Tuning a two-helix minibinder against a bacterial VRR-NUC domain-containing protein

The surface that the binder covered was a largely hydrophobic stretch of strands and loops, with a tryptophan-bearing helix along one side and charged residues at its edges. The binder, 65 residues long, lay across it as two helices.

Target sequence: MKEADIQRAIVNYLRSVLLPTHRVVAFPNASRRTATGRAANAVPGLTPGVFDLIIFGGSRCWWMEVKTQKGRLSHAQEEWRDWLLTMGLIPFAVVRSIDDARTAINAWGIPNRESVR

Starting binder: MSREELEEDGDKQVIKLTQDFMKEATKLRKLIKEGKNPDENAKKLREARVRTEQKLAKVLEKLLQ

The predicted pose of the binder on its target:
Amino acid sequence: MKEADIQRAIVNYLRSVLLPTHRVVAFPNASRRTATGRAANAVPGLTPGVFDLIIFGGSRCWWMEVKTQKGRLSHAQEEWRDWLLTMGLIPFAVVRSIDDARTAINAWGIPNRESVR
Amino acid sequence: MSREELEEDGDKQVIKLTQDFMKEATKLRKLIKEGKNPDENAKKLREARVRTEQKLAKVLEKLLQ
């Protein structure tokens, strides 16, 4: 399954379960590849491809990077993840399935139609 | 304005706000890694995050009206 197909499934899932108080947006970022494998629109010194999705609501935000089952973070993405964790800035998760996205939003305490009582 | 137009405008604002934050965070990360006023620049970074989150909250508020 291609990464784009996984991302679409996760976005559709999140849109179906997030309450109106929260929203998901996908970035038009450098995670897309050209036919040669180069990141389209890459800009040195900016790392827009670190995050594929942002969730926001309740005056907070959370970031997700979508990967295939065998996909790995790049070295640059790992450095950004480690730095964000050290600084305690923004919650970040790598998600490879709807189950991963579900686990992440529940661990983060994001209200959703599957967890609201 | 139509519901679709409001949502498209809101999504564009979210993308811009997040890109602006990442640009500022990249600059502050470089300064902190270079040891230049690391405590002050770490504070600026936390403030930039809060400011960004507040602006995102306002975008969502418009979508909920």

All structures were computed, and every effect below came from comparing modelled interfaces, with nothing measured. Each mutant was made from and compared with the parent sequence, meaning the best design up to that point. Substitutions always refer to the binder.

The first mutant combined E7R, D11H and L45N. E7 had grazed target R23, D11 had formed a salt bridge with that arginine and touched V25, and L45 had rested on target W83 and L89. Predicted binding was sharply reduced, and the model could not place the binder reliably. Removing acids near an arginine and making a hydrophobic contact polar could both have contributed.

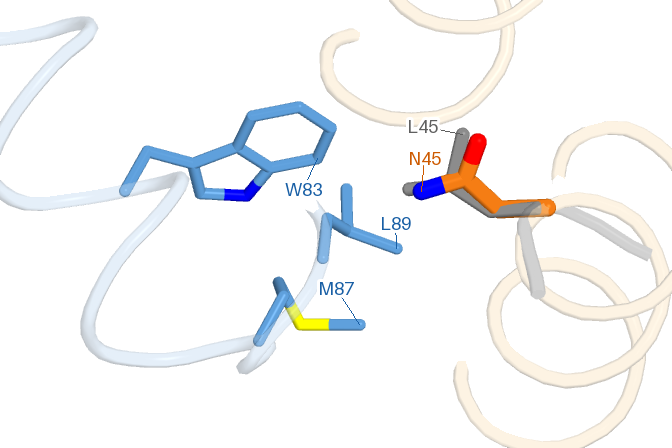
L45N overlaid on the parent's pose near target W83, M87 and L89, with the old side chain gray, the new one orange and target residues blue. Dashes in these pictures mark polar contacts in a single prediction; the text counts only contacts that most of the models share.

R29L replaced a first-helix arginine that had paired with target E79 and lain against W80 and W83. It was predicted to be harmful. Leucine kept only W80, although binder K33 took up a salt bridge with E79 and binder R46 reached L89. Arginine probably suited this spot because its long stem could cover the tryptophans while its charged tip met the acid.

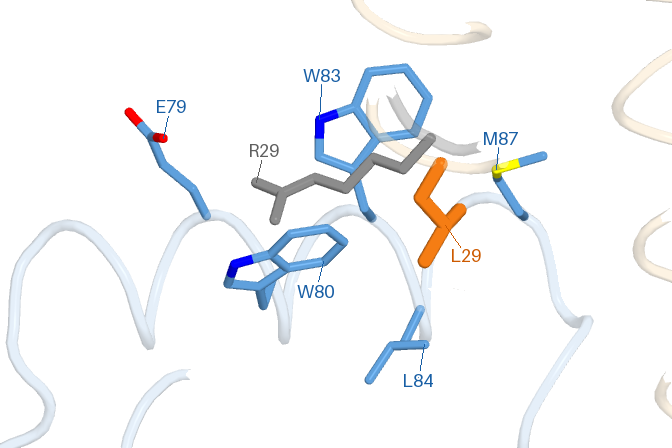
R29L with target E79, W80, W83, L84 and M87.

T26I changed a threonine that had only skimmed target G45, L46 and W80. Predicted binding was essentially unchanged. Isoleucine settled against L46 and W80, but extra hydrophobic contact there apparently added little, and the threonine stayed.

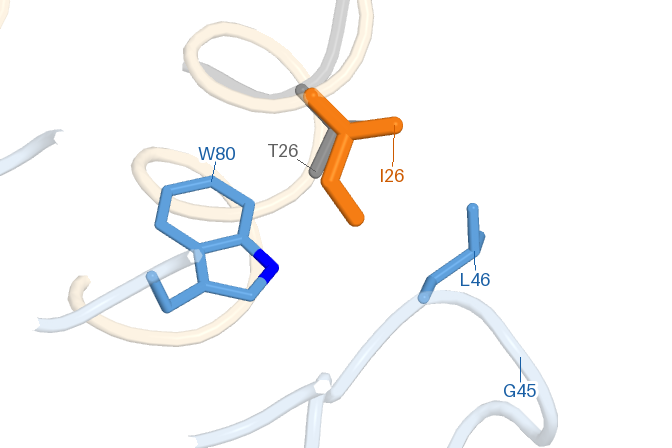
T26I with target G45, L46 and W80.

Next came I15T, A25L and E53R together. I15 had touched target V25 and P28, A25 had faced W80, and E53 had lain along S59, R60 and C61, hydrogen bonding to the C61 backbone. This mutant came out far behind in the prediction, with no dependable pose. Placing an arginine beside target R60 may have caused repulsion, though the other substitutions could also have been responsible.

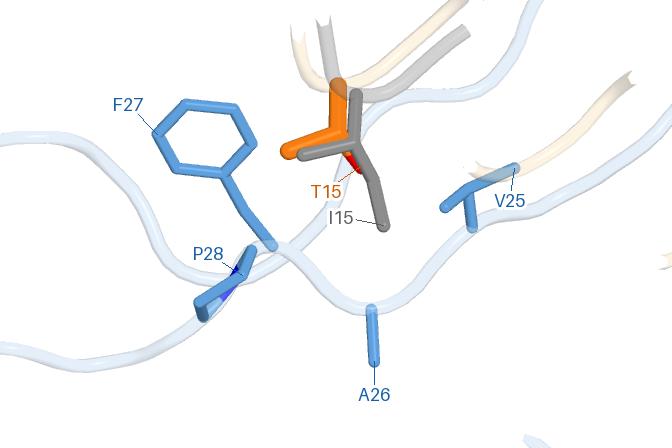
I15T with target V25, A26, F27 and P28.

E7Q swapped the glutamate at the fringe of target R23 for its neutral amide. The modelled interface deteriorated greatly. Glutamine actually sat against R23, and although the lost charge might have mattered, the contacts did not explain so large a drop.

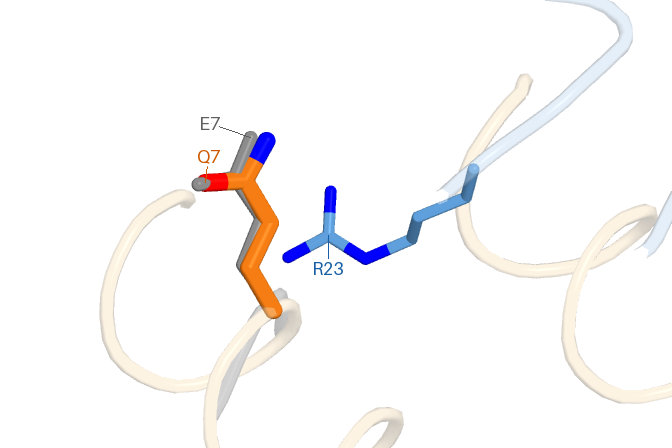
E7Q with target R23.

In the mutant carrying S2T, R49F and L56K, S2 had had no lasting contact. R49 had hydrogen bonded to the backbone of target G88 and L89 and touched L89 and I90, while L56 had sat on target F56 and C61. The set was predicted to destabilize the complex severely, leaving its arrangement uncertain. A lysine pushed into a hydrophobic patch was a plausible cause, but it was not tested alone.

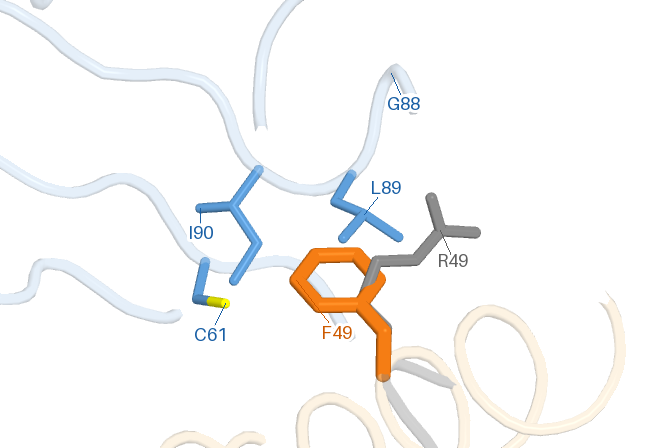
R49F overlaid on the parent's pose, with target C61, G88, L89 and I90.

R29S and A57L altered the arginine spanning target E79, W80 and W83, and an alanine just within reach of target S59. Predicted binding fell a long way. L57 leaned on S59, while S29 retained only W83. As with R29L, the loss of arginine's reach and charge was a likely factor, though A57L may have added to it.

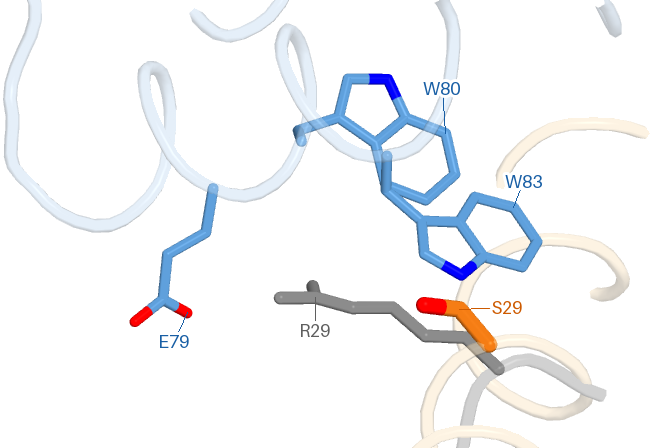
R29S with target E79, W80 and W83.

A25L returned alongside R49Q and E53Y. The original residues had met target W80, the G88 to I90 stretch and the S59 to C61 stretch, respectively. The combination came out behind in the prediction. L25 added W83, but Q49 kept only its L89 contacts, Y53 lacked the hydrogen bond to C61, and binder L56 came away from target F56 and C61. Bulkier side chains may have lifted the second helix off the surface.

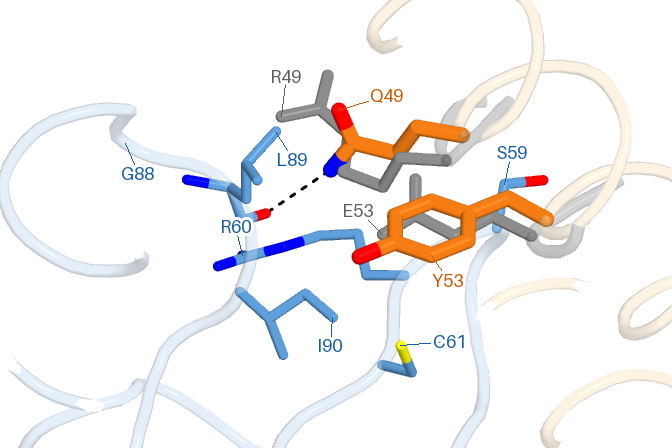
E53Y and R49Q with target S59, R60, C61, G88, L89 and I90.

L56F put an aromatic ring in place of the second-helix leucine resting on target F56 and C61. Predicted binding was improved, and this mutant became the parent sequence. The phenylalanine kept both partners and also reached target I54, suggesting that the larger side chain filled hydrophobic space that leucine had left open.

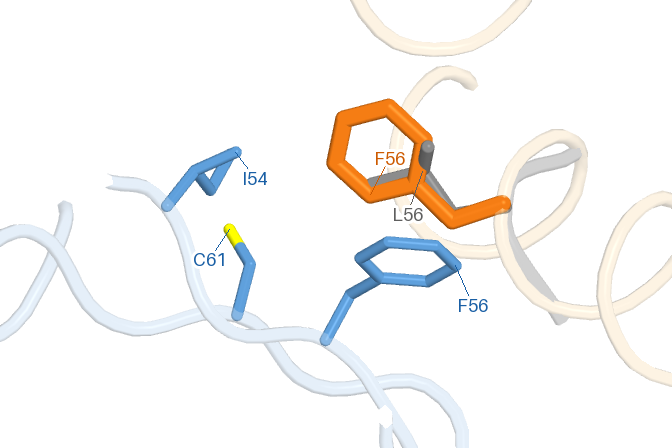
Binder L56F with target I54, F56 and C61.

E4A, Q19L and L60M were then combined. E4 had stayed clear of the target, Q19 had brushed target V43, and L60 in this parent had touched target F56. The set was predicted to be harmless but no help, and was not kept. A4 remained free, L19 met F27, and M60 added T21 and H22. Binder V59 gained target F56 while binder R49 lost I90, so gains and losses may have offset each other.

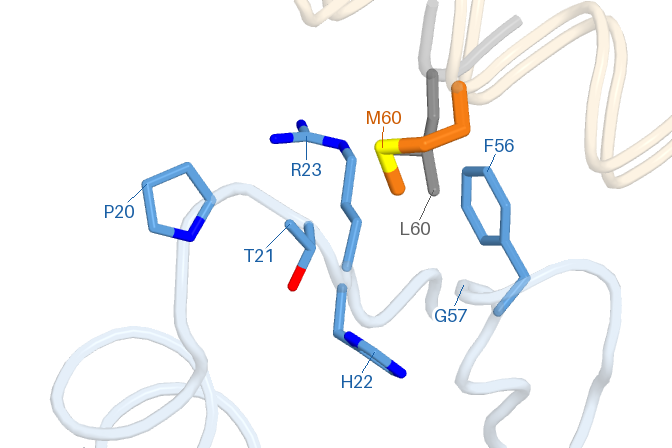
L60M with target P20, T21, H22, R23, F56 and G57.

Another mutant carried D11N, L45M and E53I. D11 had engaged target R23 and V25, L45 had covered W83 and L89, and E53 had lined S59 to C61. The modelled interface deteriorated. M45 preserved leucine's contacts, whereas N11 lost the salt bridge and I53 lost both R60 and the hydrogen bond to C61. Those missing polar interactions were the likeliest explanation, though neither was isolated.

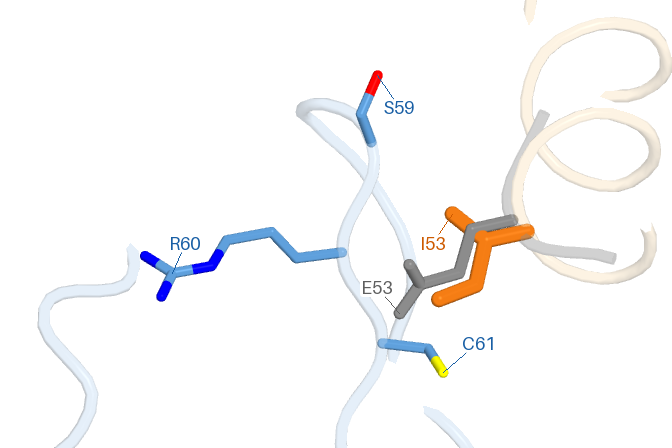
E53I with target S59, R60 and C61.

L60M was also tried by itself, replacing the leucine on target F56. It came out level with the parent sequence in the prediction and was set aside. The flexible methionine again extended to target T21 and H22, and binder V59 again met target F56, but the wider contact apparently counted for little.

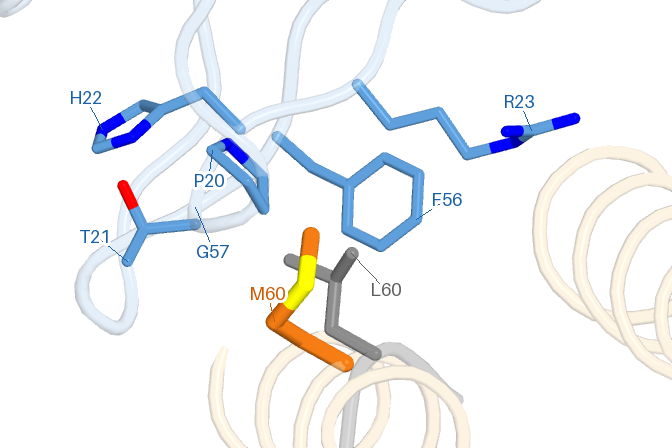
L60M as a lone substitution, with target P20 to R23, F56 and G57.

I15R and L17Q were next joined with L60M. I15 had lain over target V25, F27 and P28, L17 had lacked a regular partner, and L60 had touched target F56. This mutant was predicted to stabilize the complex, and all three substitutions passed into the parent sequence. R15 kept isoleucine's contacts and added a hydrogen bond to the backbone of target A26. Q17 stayed off the interface, M60 behaved as before, and binder L64 gained T21. Since L60M alone had been neutral, the new hydrogen bond was a reasonable explanation, but an indirect effect of L17Q could not be excluded.

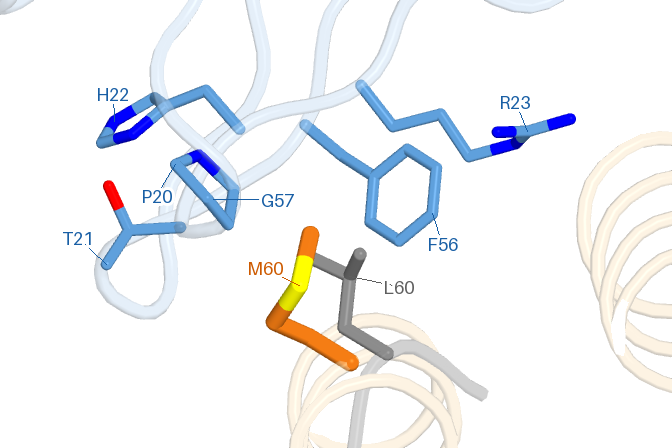
L60M in the triple mutant, with target P20 to R23, F56 and G57.

E7V removed a glutamate that, in this parent, had formed a salt bridge with target R23. Predicted binding hardly moved, and E7 was retained. Valine scarcely reached the arginine, so that salt bridge seemed dispensable here. This also argued against lost charge as a simple explanation for E7Q, although the parent sequences differed.

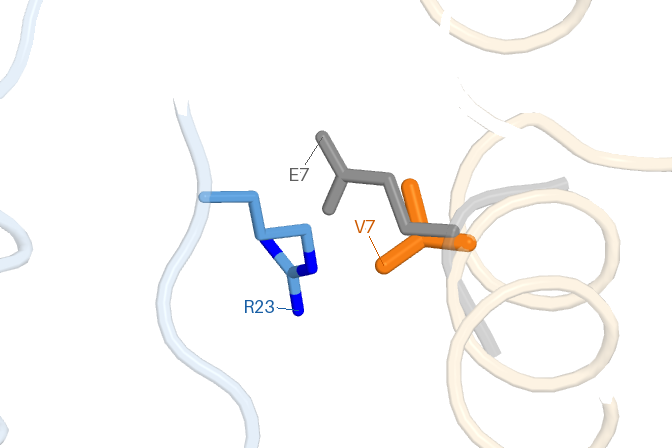
E7V with target R23.

D11Y and F56R replaced the aspartate paired with target R23 and the phenylalanine seated on target I54, F56 and C61. The pair was predicted to be very harmful, and no trustworthy pose emerged. Either could have done the damage, since one removed a salt bridge and the other introduced a charge among hydrophobic side chains.

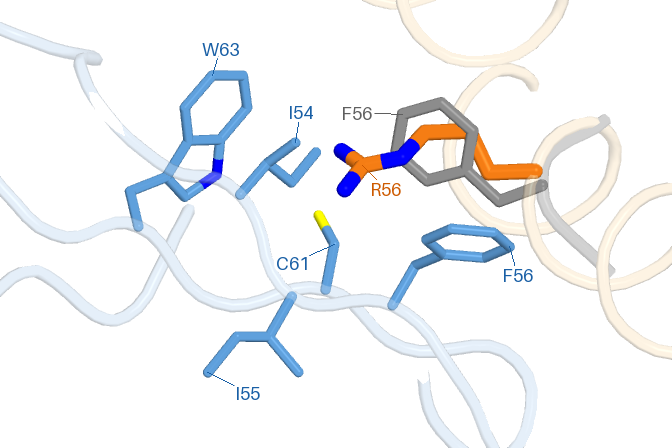
Binder F56R overlaid on the parent's pose, with target I54, I55, F56, C61 and W63.

I32Y, F56L and M60F altered residues that had touched, in turn, target W83, the I54/F56/C61 patch, and T21, H22 and F56. The mutant finished far behind in the prediction. Y32 still met W83, L56 kept only target F56, and F60 traded T21 and H22 for R23 and G57. Binder E7, D11 and R15 also lost some packing. Undoing L56F probably contributed, and the new rings may have shifted the binder.

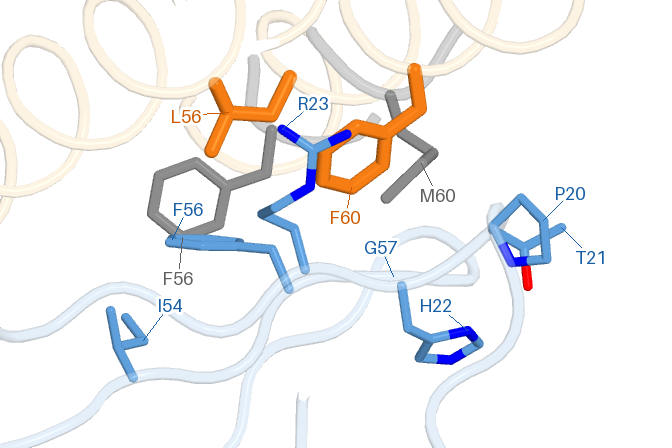
Binder M60F and F56L with target P20 to R23, I54, F56 and G57.

Q19L was paired with R49A. In this parent, Q19 had only brushed target F27, and R49 had touched I90 without its earlier backbone hydrogen bonds. The modelled interface improved, and both substitutions were carried forward. L19 lay against F27 and A49 against L89. Binder M22 exchanged target F51 for V50, K33 gained W83, and L45 gained M87. A smaller residue at 49 may have let the helices settle closer while leucine covered the aromatic ring. Q19L had earlier appeared in a neutral combination, so neither substitution could take sole credit.

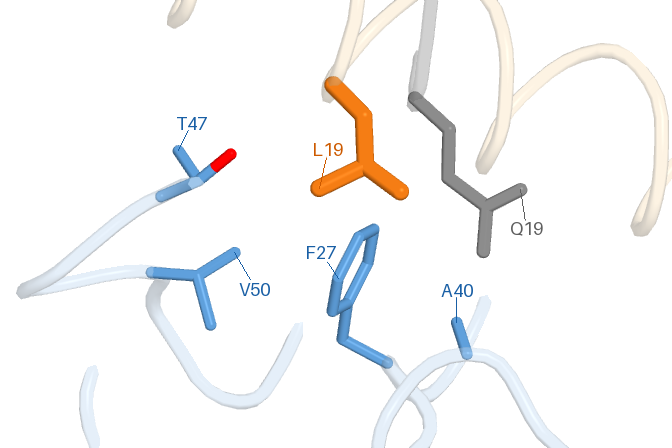
Q19L with target F27, A40, T47 and V50.

V14N and L19S changed a valine nestled against target V25 and F56 and the leucine on target F27. Predicted binding was drastically reduced, and the binder's position could no longer be resolved. Both substitutions set polar groups against hydrophobic surface, which probably explained the loss.

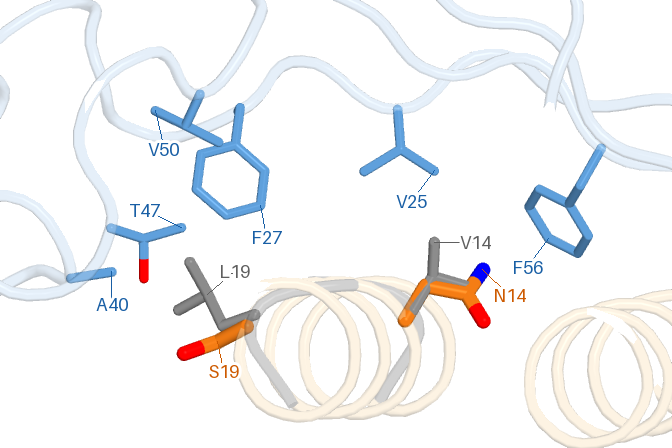
V14N and L19S overlaid on the parent's pose, with target V25, F27, A40, T47, V50 and F56.

The best design overall carried I15R, L17Q, Q19L, R49A, L56F and L60M. It came out far ahead of the starting binder in the prediction, with a confidently modelled interface.

Final binder: MSREELEEDGDKQVRKQTLDFMKEATKLRKLIKEGKNPDENAKKLREAAVRTEQKFAKVMEKLLQ

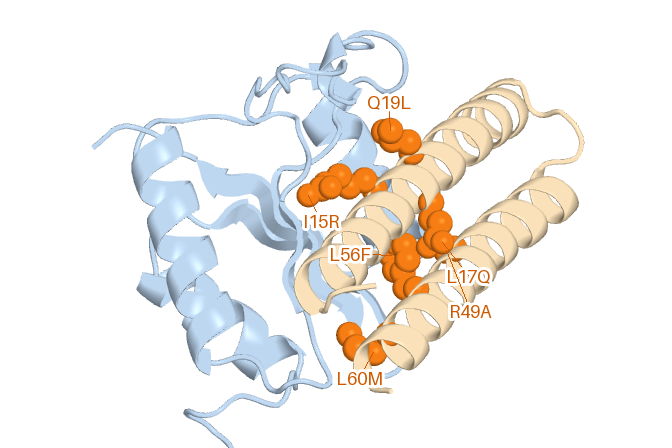
The final complex, with the target pale blue, the binder pale orange and the side chains that differ from the start as orange spheres.

Overall, the predictions favored a hydrophobic center with well-placed polar contacts around it. The clearest single gain was phenylalanine at binder position 56, over target I54, F56 and C61. Binder V14, T18, L19, F21 and M22 covered the patch formed by target V25, F27, W63 and their neighbors, while binder A25, I32 and L45 met target W80, W83 and L89. Around these, the favored design had arginine at 29 for target E79 and the tryptophans, aspartate at 11 for target R23, and glutamate at 53 for target R60 and the C61 backbone. Arginine at 15 and alanine at 49 were also favored, though only tested in combinations.

The predictions argued against shortening R29, using glutamine at 7 and, on the evidence of combined substitutions, putting a charge at 56, making 14, 19 or 45 polar, or giving up the acids at 11 and 53. More contact alone was not enough, since isoleucine at 26 and methionine at 60 each touched more of the target without improving predicted binding.